The target was a DUF1876 domain-containing protein from Streptomycetaceae, possibly a single domain of it. Its site combined a face of β-strands, bearing aromatic and basic side chains, with a largely polar stretch of helix.

Target sequence: MPRTGEWSVRLYLFEEDRTTKARMVLDTGTASLTGHGSAQCRPEDVDVPEIGDELAGSRAMSDLAAQLMKTAYDDLDGVRASAHGRRRESDRPLGHPVT

Starting antibody Fv: VH: EVQLVESGGGLVQPGGSLRLSCAASGFTSEYYIMHWVRQAPGKGLEWVASIYTRLGDTYYADSVKGRFTISADTSKNTAYLQMNSLRAEDTAVYYCAREDSAPFIIYWGQGTLVTVSS VL: DIQMTQSPSSLSASVGDRVTITCRASQSVVEFLAWYQQKPGKAPKLLIYSADNLASGVPSRFSGSRSGTDFTLTISSLQPEDFATYYCQQNLHFRLTFGQGTKVEIK

The predicted pose of the binder on its target:
């Protein structure tokens, strides 16, 4: 049956001493994942906070995306193992165990 | 159940070095944030250092920058605090504290005592 | 640096009293604030996470709230086992910052 899902994502930016730090939180309703990123303005460059925000935010998104991808593949391995009755070692989960 | 166990504390002279270890068990996430937090006798909690194990980012309190190094070996589920050039004011119980992919909950170990005295 | 200003530094109350402890962040930490209870010789024990979520196994007499950068821990009916020091702590990013602590003494 078709269904609509909705997830929330919040990105937090924190600037200190020419460095921007980013924390991204994904809430799927059943799980919570966090991605992190940072960006530092070189001493010789003009400090433009918007550029630091863009770089740190982008890096936090990439970090979260990688973790979400890994979660999906771990869950998929768990489903495959259950379907096969866990008979073969070649069906072992990739990366994190499924909870 | 999750567990964190600190070790490596002891008595050391000023200027000396000590390495603390934090062994983790029972956690399911591969990547995490590890913190070291200390508490001097009769005093409050003071953050010391943090490491984000996926990217290797490290952060230090000003009071320990250049003297302490945090690291982690994720294959051994163990984090470390290398403490060099120790001073009397570094005397404290040192806790490790782990923050998994649910960053709103931090798990604490039991602490290990470091005493810096002549 | 984010500073966490906690008040009062100590208080005395009777069993059954409503106790309120406040913590102010010097800048927004959104909801990333936790409350801990610590008894002598023990590690801090988590009470409240993300400003107002009760940690597992913590009695329902404990609650947390947020108004902007002001955070409150409330014990609705103080019990003898609640004698302890309480700390607020922010974890918006990797640097943790703690309040200086509030010692709660039972009359």

Every structure and binding effect described here was predicted by computation rather than measured. The prefixes H: and L: mark the antibody's heavy and light chains, each numbered sequentially; target residues have no prefix.

In the starting design, which served as the first reference, the heavy chain met the helix at Asp63, Gln67 and Lys70. The light chain covered Tyr12 and Phe14 on the strands, and both chains touched Arg23.

The first variant, with leucine in place of H:Tyr31 and valine in place of L:Phe32, was predicted to leave binding about the same. Neither residue at H:31 made a lasting contact, and the valine still lay against Tyr12. The antibody shifted, and H:Tyr52 lost its hydrogen bonds to Asp63 and Gln67, perhaps offset by new contacts with Thr34 and His36.

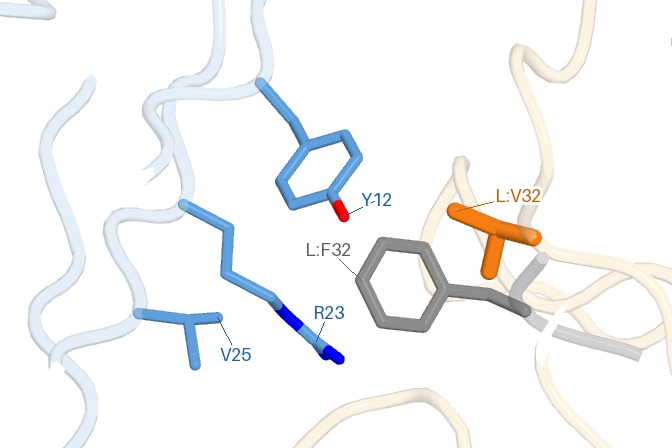
Valine (orange) in place of L:Phe32 (gray), with target residues Tyr12, Arg23 and Val25 in blue. These views use one predicted model apiece and draw its polar contacts as dashes; the text counts only contacts that most of the models share.

Serine in place of H:Glu30 and phenylalanine in place of L:His93 made little difference to predicted binding. The serine touched Lys70 without the glutamate's salt bridge, while the phenylalanine extended the histidine's Phe14 contact to Lys21, Ala22 and Arg23. Loss and gain may have cancelled.

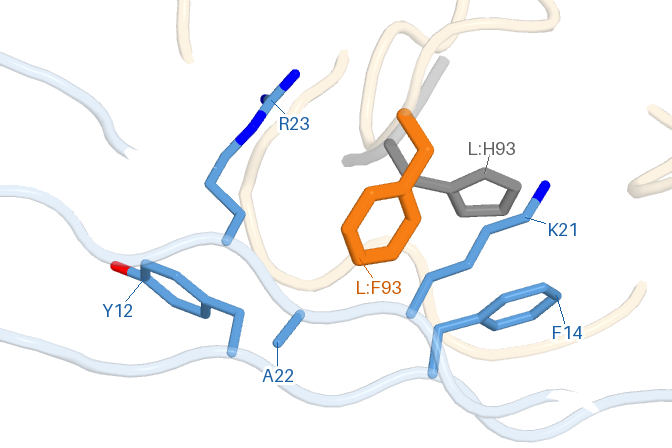
Phenylalanine in place of L:His93, with Phe14, Lys21, Ala22 and Arg23.

A variant with valine in place of H:Arg54, alanine in place of L:Phe32 and leucine in place of L:His93 was predicted to diminish binding. The arginine had formed a salt bridge with Asp63, and the two rings had rested on Tyr12 and Phe14. No reliable model of the complex emerged, leaving the cause unresolved.

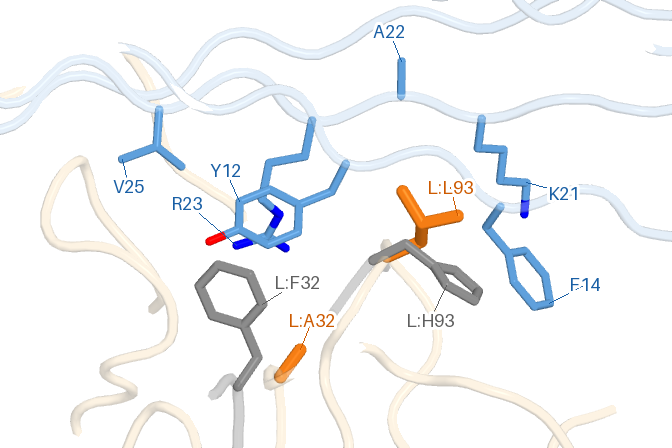
Leucine in place of L:His93 and alanine in place of L:Phe32, with Tyr12, Phe14 and Arg23.

Aspartate in place of H:Glu99, combined with arginine in place of L:Glu31, diminished predicted binding. The shorter acid preserved the salt bridge to Arg23, whereas the arginine lost the bridge to Arg10 and found no new partner. Reversing the charge beside a basic residue was the likelier cause.

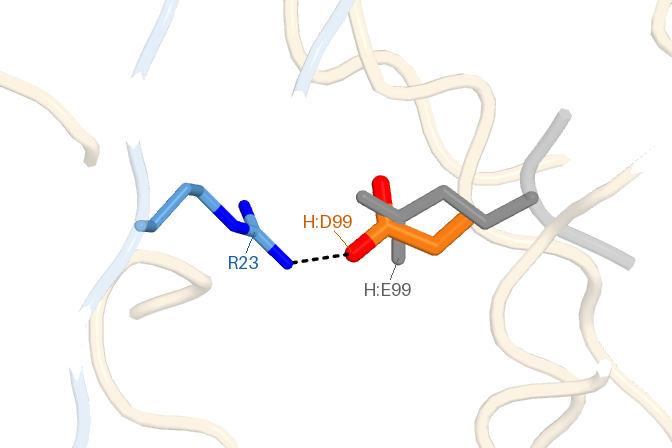
Aspartate in place of H:Glu99, with Arg23.

With proline in place of H:Arg54, phenylalanine in place of L:Leu92 and tryptophan in place of L:Phe94, predicted binding was essentially unchanged. The proline gave up the Asp63 salt bridge, suggesting that it was dispensable. In CDR-L3, the phenylalanine still covered Tyr12 and Phe14 but lacked the leucine's backbone hydrogen bond to Arg23, and the tryptophan met Lys21 instead of His36.

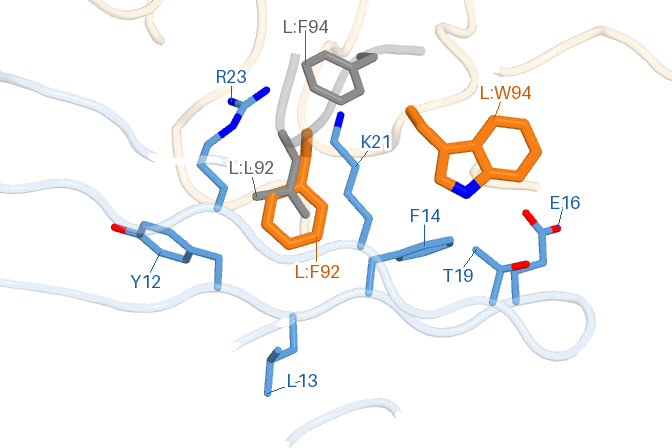
Phenylalanine in place of L:Leu92 and tryptophan in place of L:Phe94, with Tyr12, Phe14 and Lys21.

Isoleucine in place of L:Val30 and valine in place of L:Phe94 were together predicted to diminish binding. The original residues had contacted Tyr12 and His36, respectively. The variant could not be placed on the target with confidence, so its contacts offered no explanation.

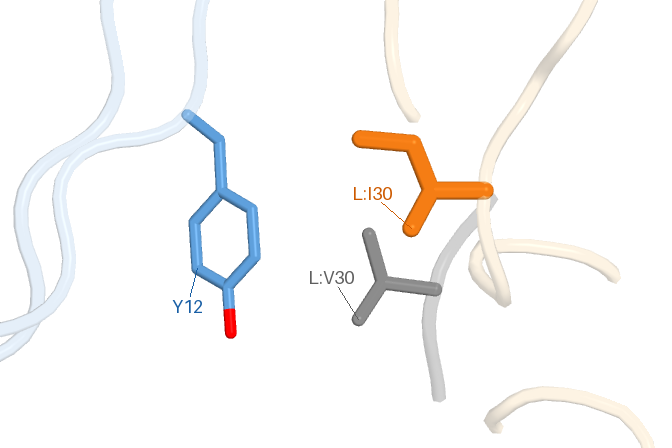
Isoleucine in place of L:Val30, with Tyr12.

Glycine in place of H:Tyr59 and aspartate in place of L:Asn91 were predicted to boost binding, and this variant became the reference. The glycine gave up the tyrosine's contact with Lys21. The aspartate kept the backbone hydrogen bond to Arg23 and added a salt bridge to it. That charge pairing may have helped, although neither mutation was tested alone.

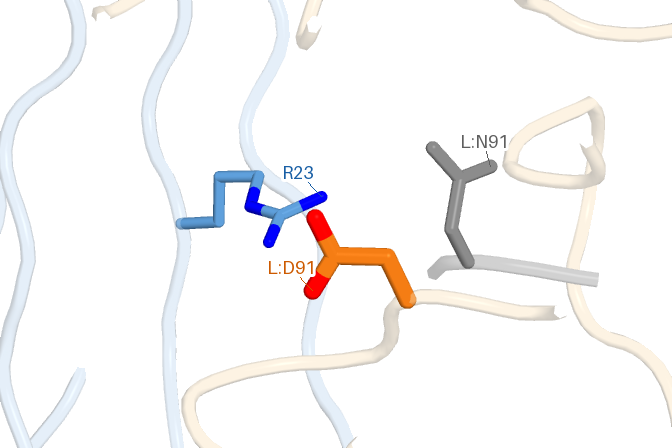
Aspartate in place of L:Asn91, with Arg23.

The next variant, with leucine in place of H:Pro103 and aspartate in place of L:Val30, boosted predicted binding, and both mutations were carried forward. The leucine, in CDR-H3, only grazed Ser32. The aspartate, in CDR-L1, retained the valine's packing against Tyr12 while adding a hydrogen bond to it and a salt bridge to Arg10, so an acid appeared to suit both neighbours. The antibody also shifted, bringing H:Asp57 into a hydrogen bond with Ser38.

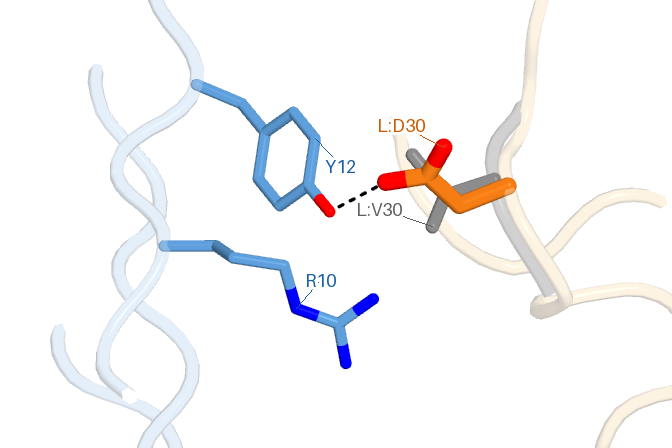
Aspartate in place of L:Val30, with Arg10 and Tyr12 and the earlier antibody superimposed on the new pose.

Against this new reference, asparagine in place of H:Asp57 and serine in place of H:Leu103 were predicted to diminish binding. The neutral amide merely brushed Gly37 and Ser38, losing the carboxylate's hydrogen bond, and the serine no longer reached Ser32. Either loss could have contributed.

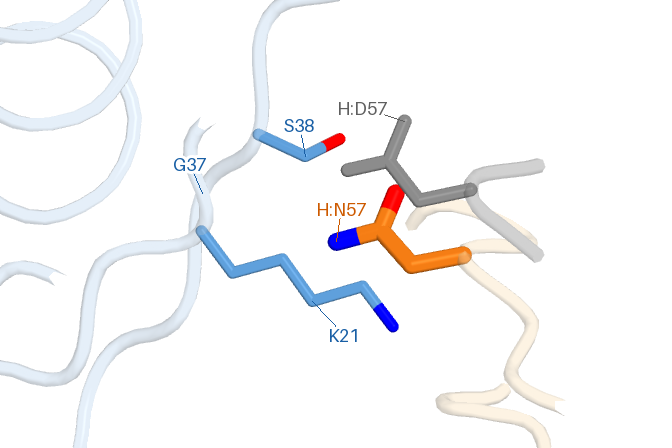
Asparagine in place of H:Asp57, with Gly37 and Ser38.

Leucine in place of both H:Tyr52 and L:Phe32 was predicted to diminish binding sharply. At H:52, in CDR-H2, leucine still touched His36 but had no hydroxyl to bond with Asp63 and Gln67. At L:32, where the ring had by then spanned Arg10, Tyr12 and Val25, it reached only Tyr12. The antibody shifted and lost hydrogen bonds to Thr34 and Ser38, suggesting that one or both rings had helped to seat it.

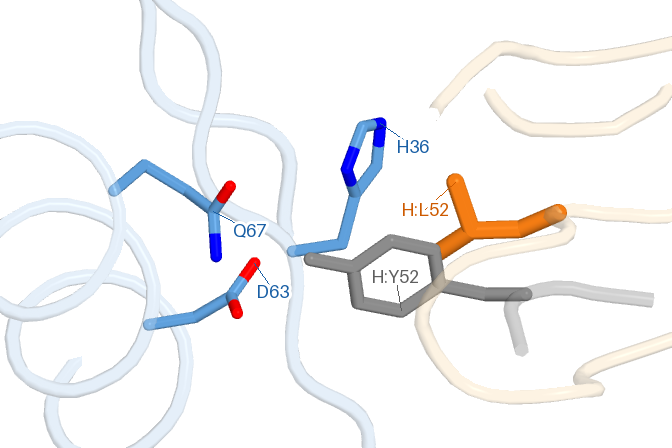
Leucine in place of H:Tyr52, with His36, Asp63 and Gln67.

Tyrosine in place of H:Phe104 and asparagine in place of L:Asp91 left predicted binding near that of the reference. In a shifted pose, the new ring kept Val25 and Thr34 but lost Ser32. The asparagine held Arg23 through the backbone alone, casting doubt on the importance of the aspartate's salt bridge.

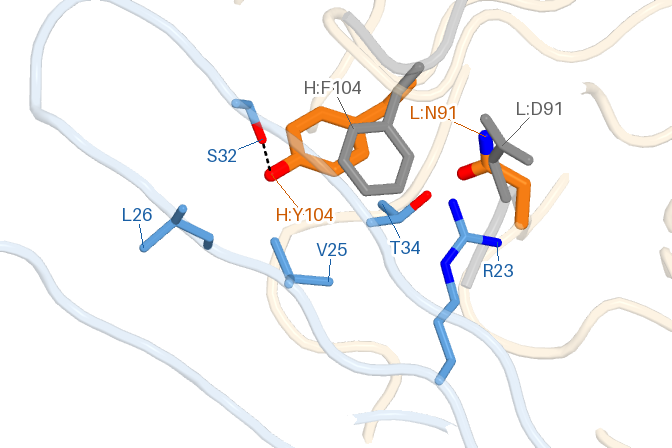
Tyrosine in place of H:Phe104 and asparagine in place of L:Asp91, with Arg23, Val25 and Thr34.

Alanine in place of H:Phe104, together with aspartate in place of L:Phe32, greatly diminished predicted binding. Both rings had lain against Val25 and its neighbours. No dependable pose was found, but removing one ring and exchanging the other for a charge plausibly stripped this patch of its nonpolar cover.

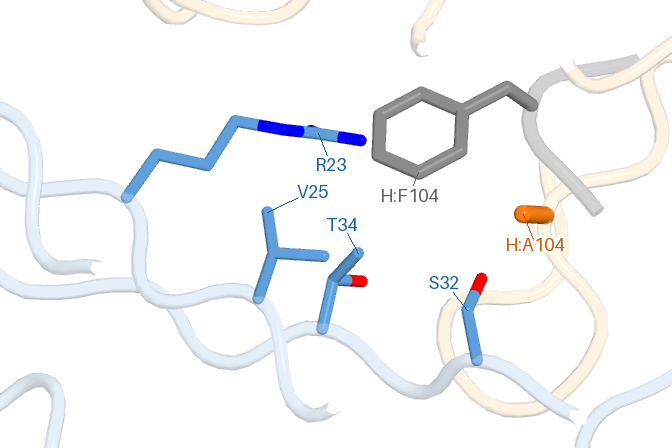
Alanine in place of H:Phe104, with Val25, Ser32 and Thr34.

A variant with aspartate in place of both H:Tyr31 and H:Tyr52 was predicted to diminish binding. At H:31, a glancing contact with Gln67 became a hydrogen bond. At H:52, however, the short acid scarcely reached His36 and lost the bonds to Asp63 and Gln67, which probably outweighed that gain.

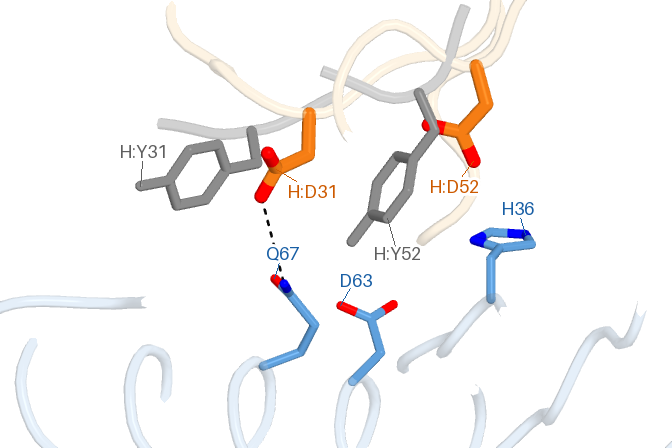
Aspartate in place of H:Tyr31 and H:Tyr52, with His36, Asp63 and Gln67.

With tyrosine in place of H:Glu30 and threonine in place of H:Ala102, predicted binding held steady. The tyrosine lay against Lys70, as the glutamate did in the reference, and the threonine made fuller contact with Leu33 to no evident benefit.

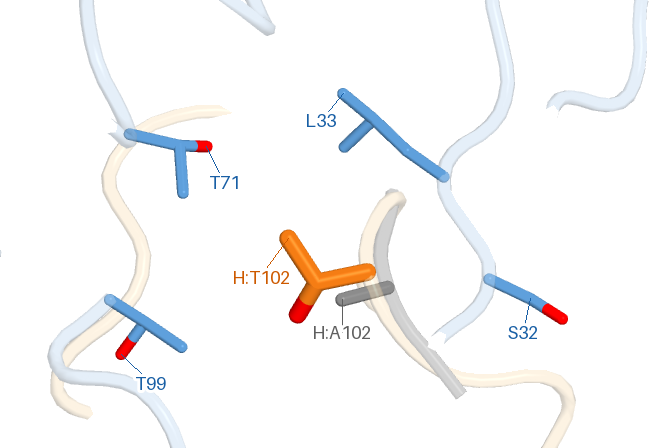
Threonine in place of H:Ala102, with Ser32 and Leu33.

Serine in place of H:Glu30, tryptophan in place of H:Tyr31 and glycine in place of L:Asp91 were predicted to boost binding, and all were retained. Where the tyrosine in CDR-H1 had only skimmed Gln67, the larger indole lay along the helix over Ala66, Gln67 and Lys70. The serine lost touch with Lys70, and the glycine gave up the Arg23 salt bridge while keeping the backbone hydrogen bond. The tryptophan's packing was a plausible source of the gain, though no variant isolated it.

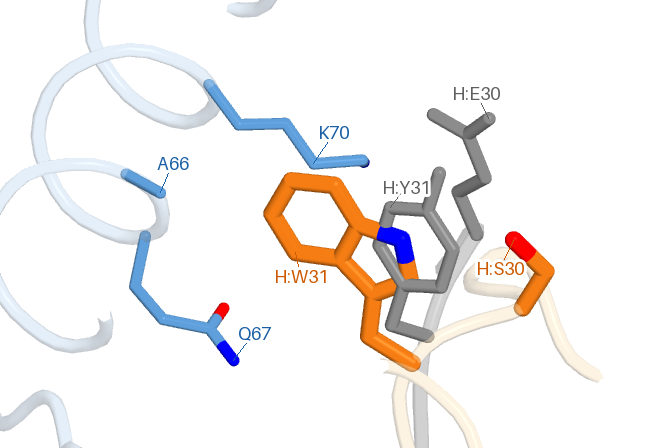
Tryptophan in place of H:Tyr31 and serine in place of H:Glu30, with Ala66, Gln67 and Lys70.

This variant was the best overall. Together, H:Ser30, H:Trp31, H:Gly59, H:Leu103, L:Asp30 and L:Gly91 were predicted to boost binding greatly over the starting design, with moderate confidence in the modelled interface.

Final sequence: VH: EVQLVESGGGLVQPGGSLRLSCAASGFTSSWYIMHWVRQAPGKGLEWVASIYTRLGDTGYADSVKGRFTISADTSKNTAYLQMNSLRAEDTAVYYCAREDSALFIIYWGQGTLVTVSS VL: DIQMTQSPSSLSASVGDRVTITCRASQSVDEFLAWYQQKPGKAPKLLIYSADNLASGVPSRFSGSRSGTDFTLTISSLQPEDFATYYCQQGLHFRLTFGQGTKVEIK

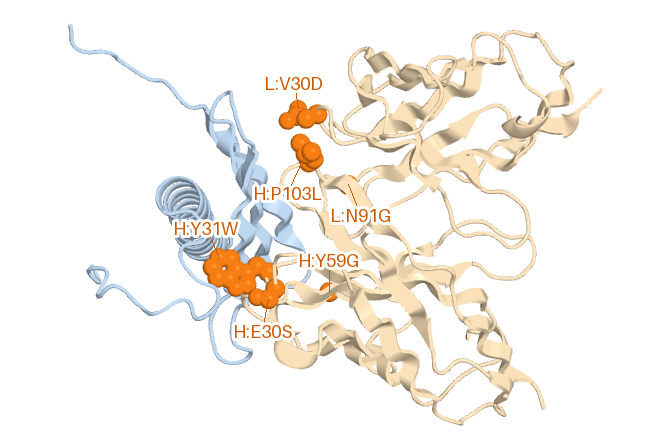
The final complex, with the target pale blue, the antibody pale orange and the mutated side chains as orange spheres.

Overall, the predictions favored aromatic packing bordered by acids. On the helix, this meant a broad ring at H:31 and a tyrosine at H:52, although one shifted pose tolerated losing that tyrosine's hydrogen bonds. On the strands, it meant rings at H:104 and L:32 around Val25 and Tyr12, with a bulky nonpolar residue at L:92 over Phe14. Acids were favored at L:30 and L:31 facing Arg10, at H:99 facing Arg23, and at H:57 beside Ser38. Position L:91 appeared to need no particular side chain, since every residue tried there bonded to Arg23 through its backbone. The predictions disfavored variants that placed a positive charge near Arg10, replaced H:Tyr52 with a smaller residue, or removed both rings from Val25.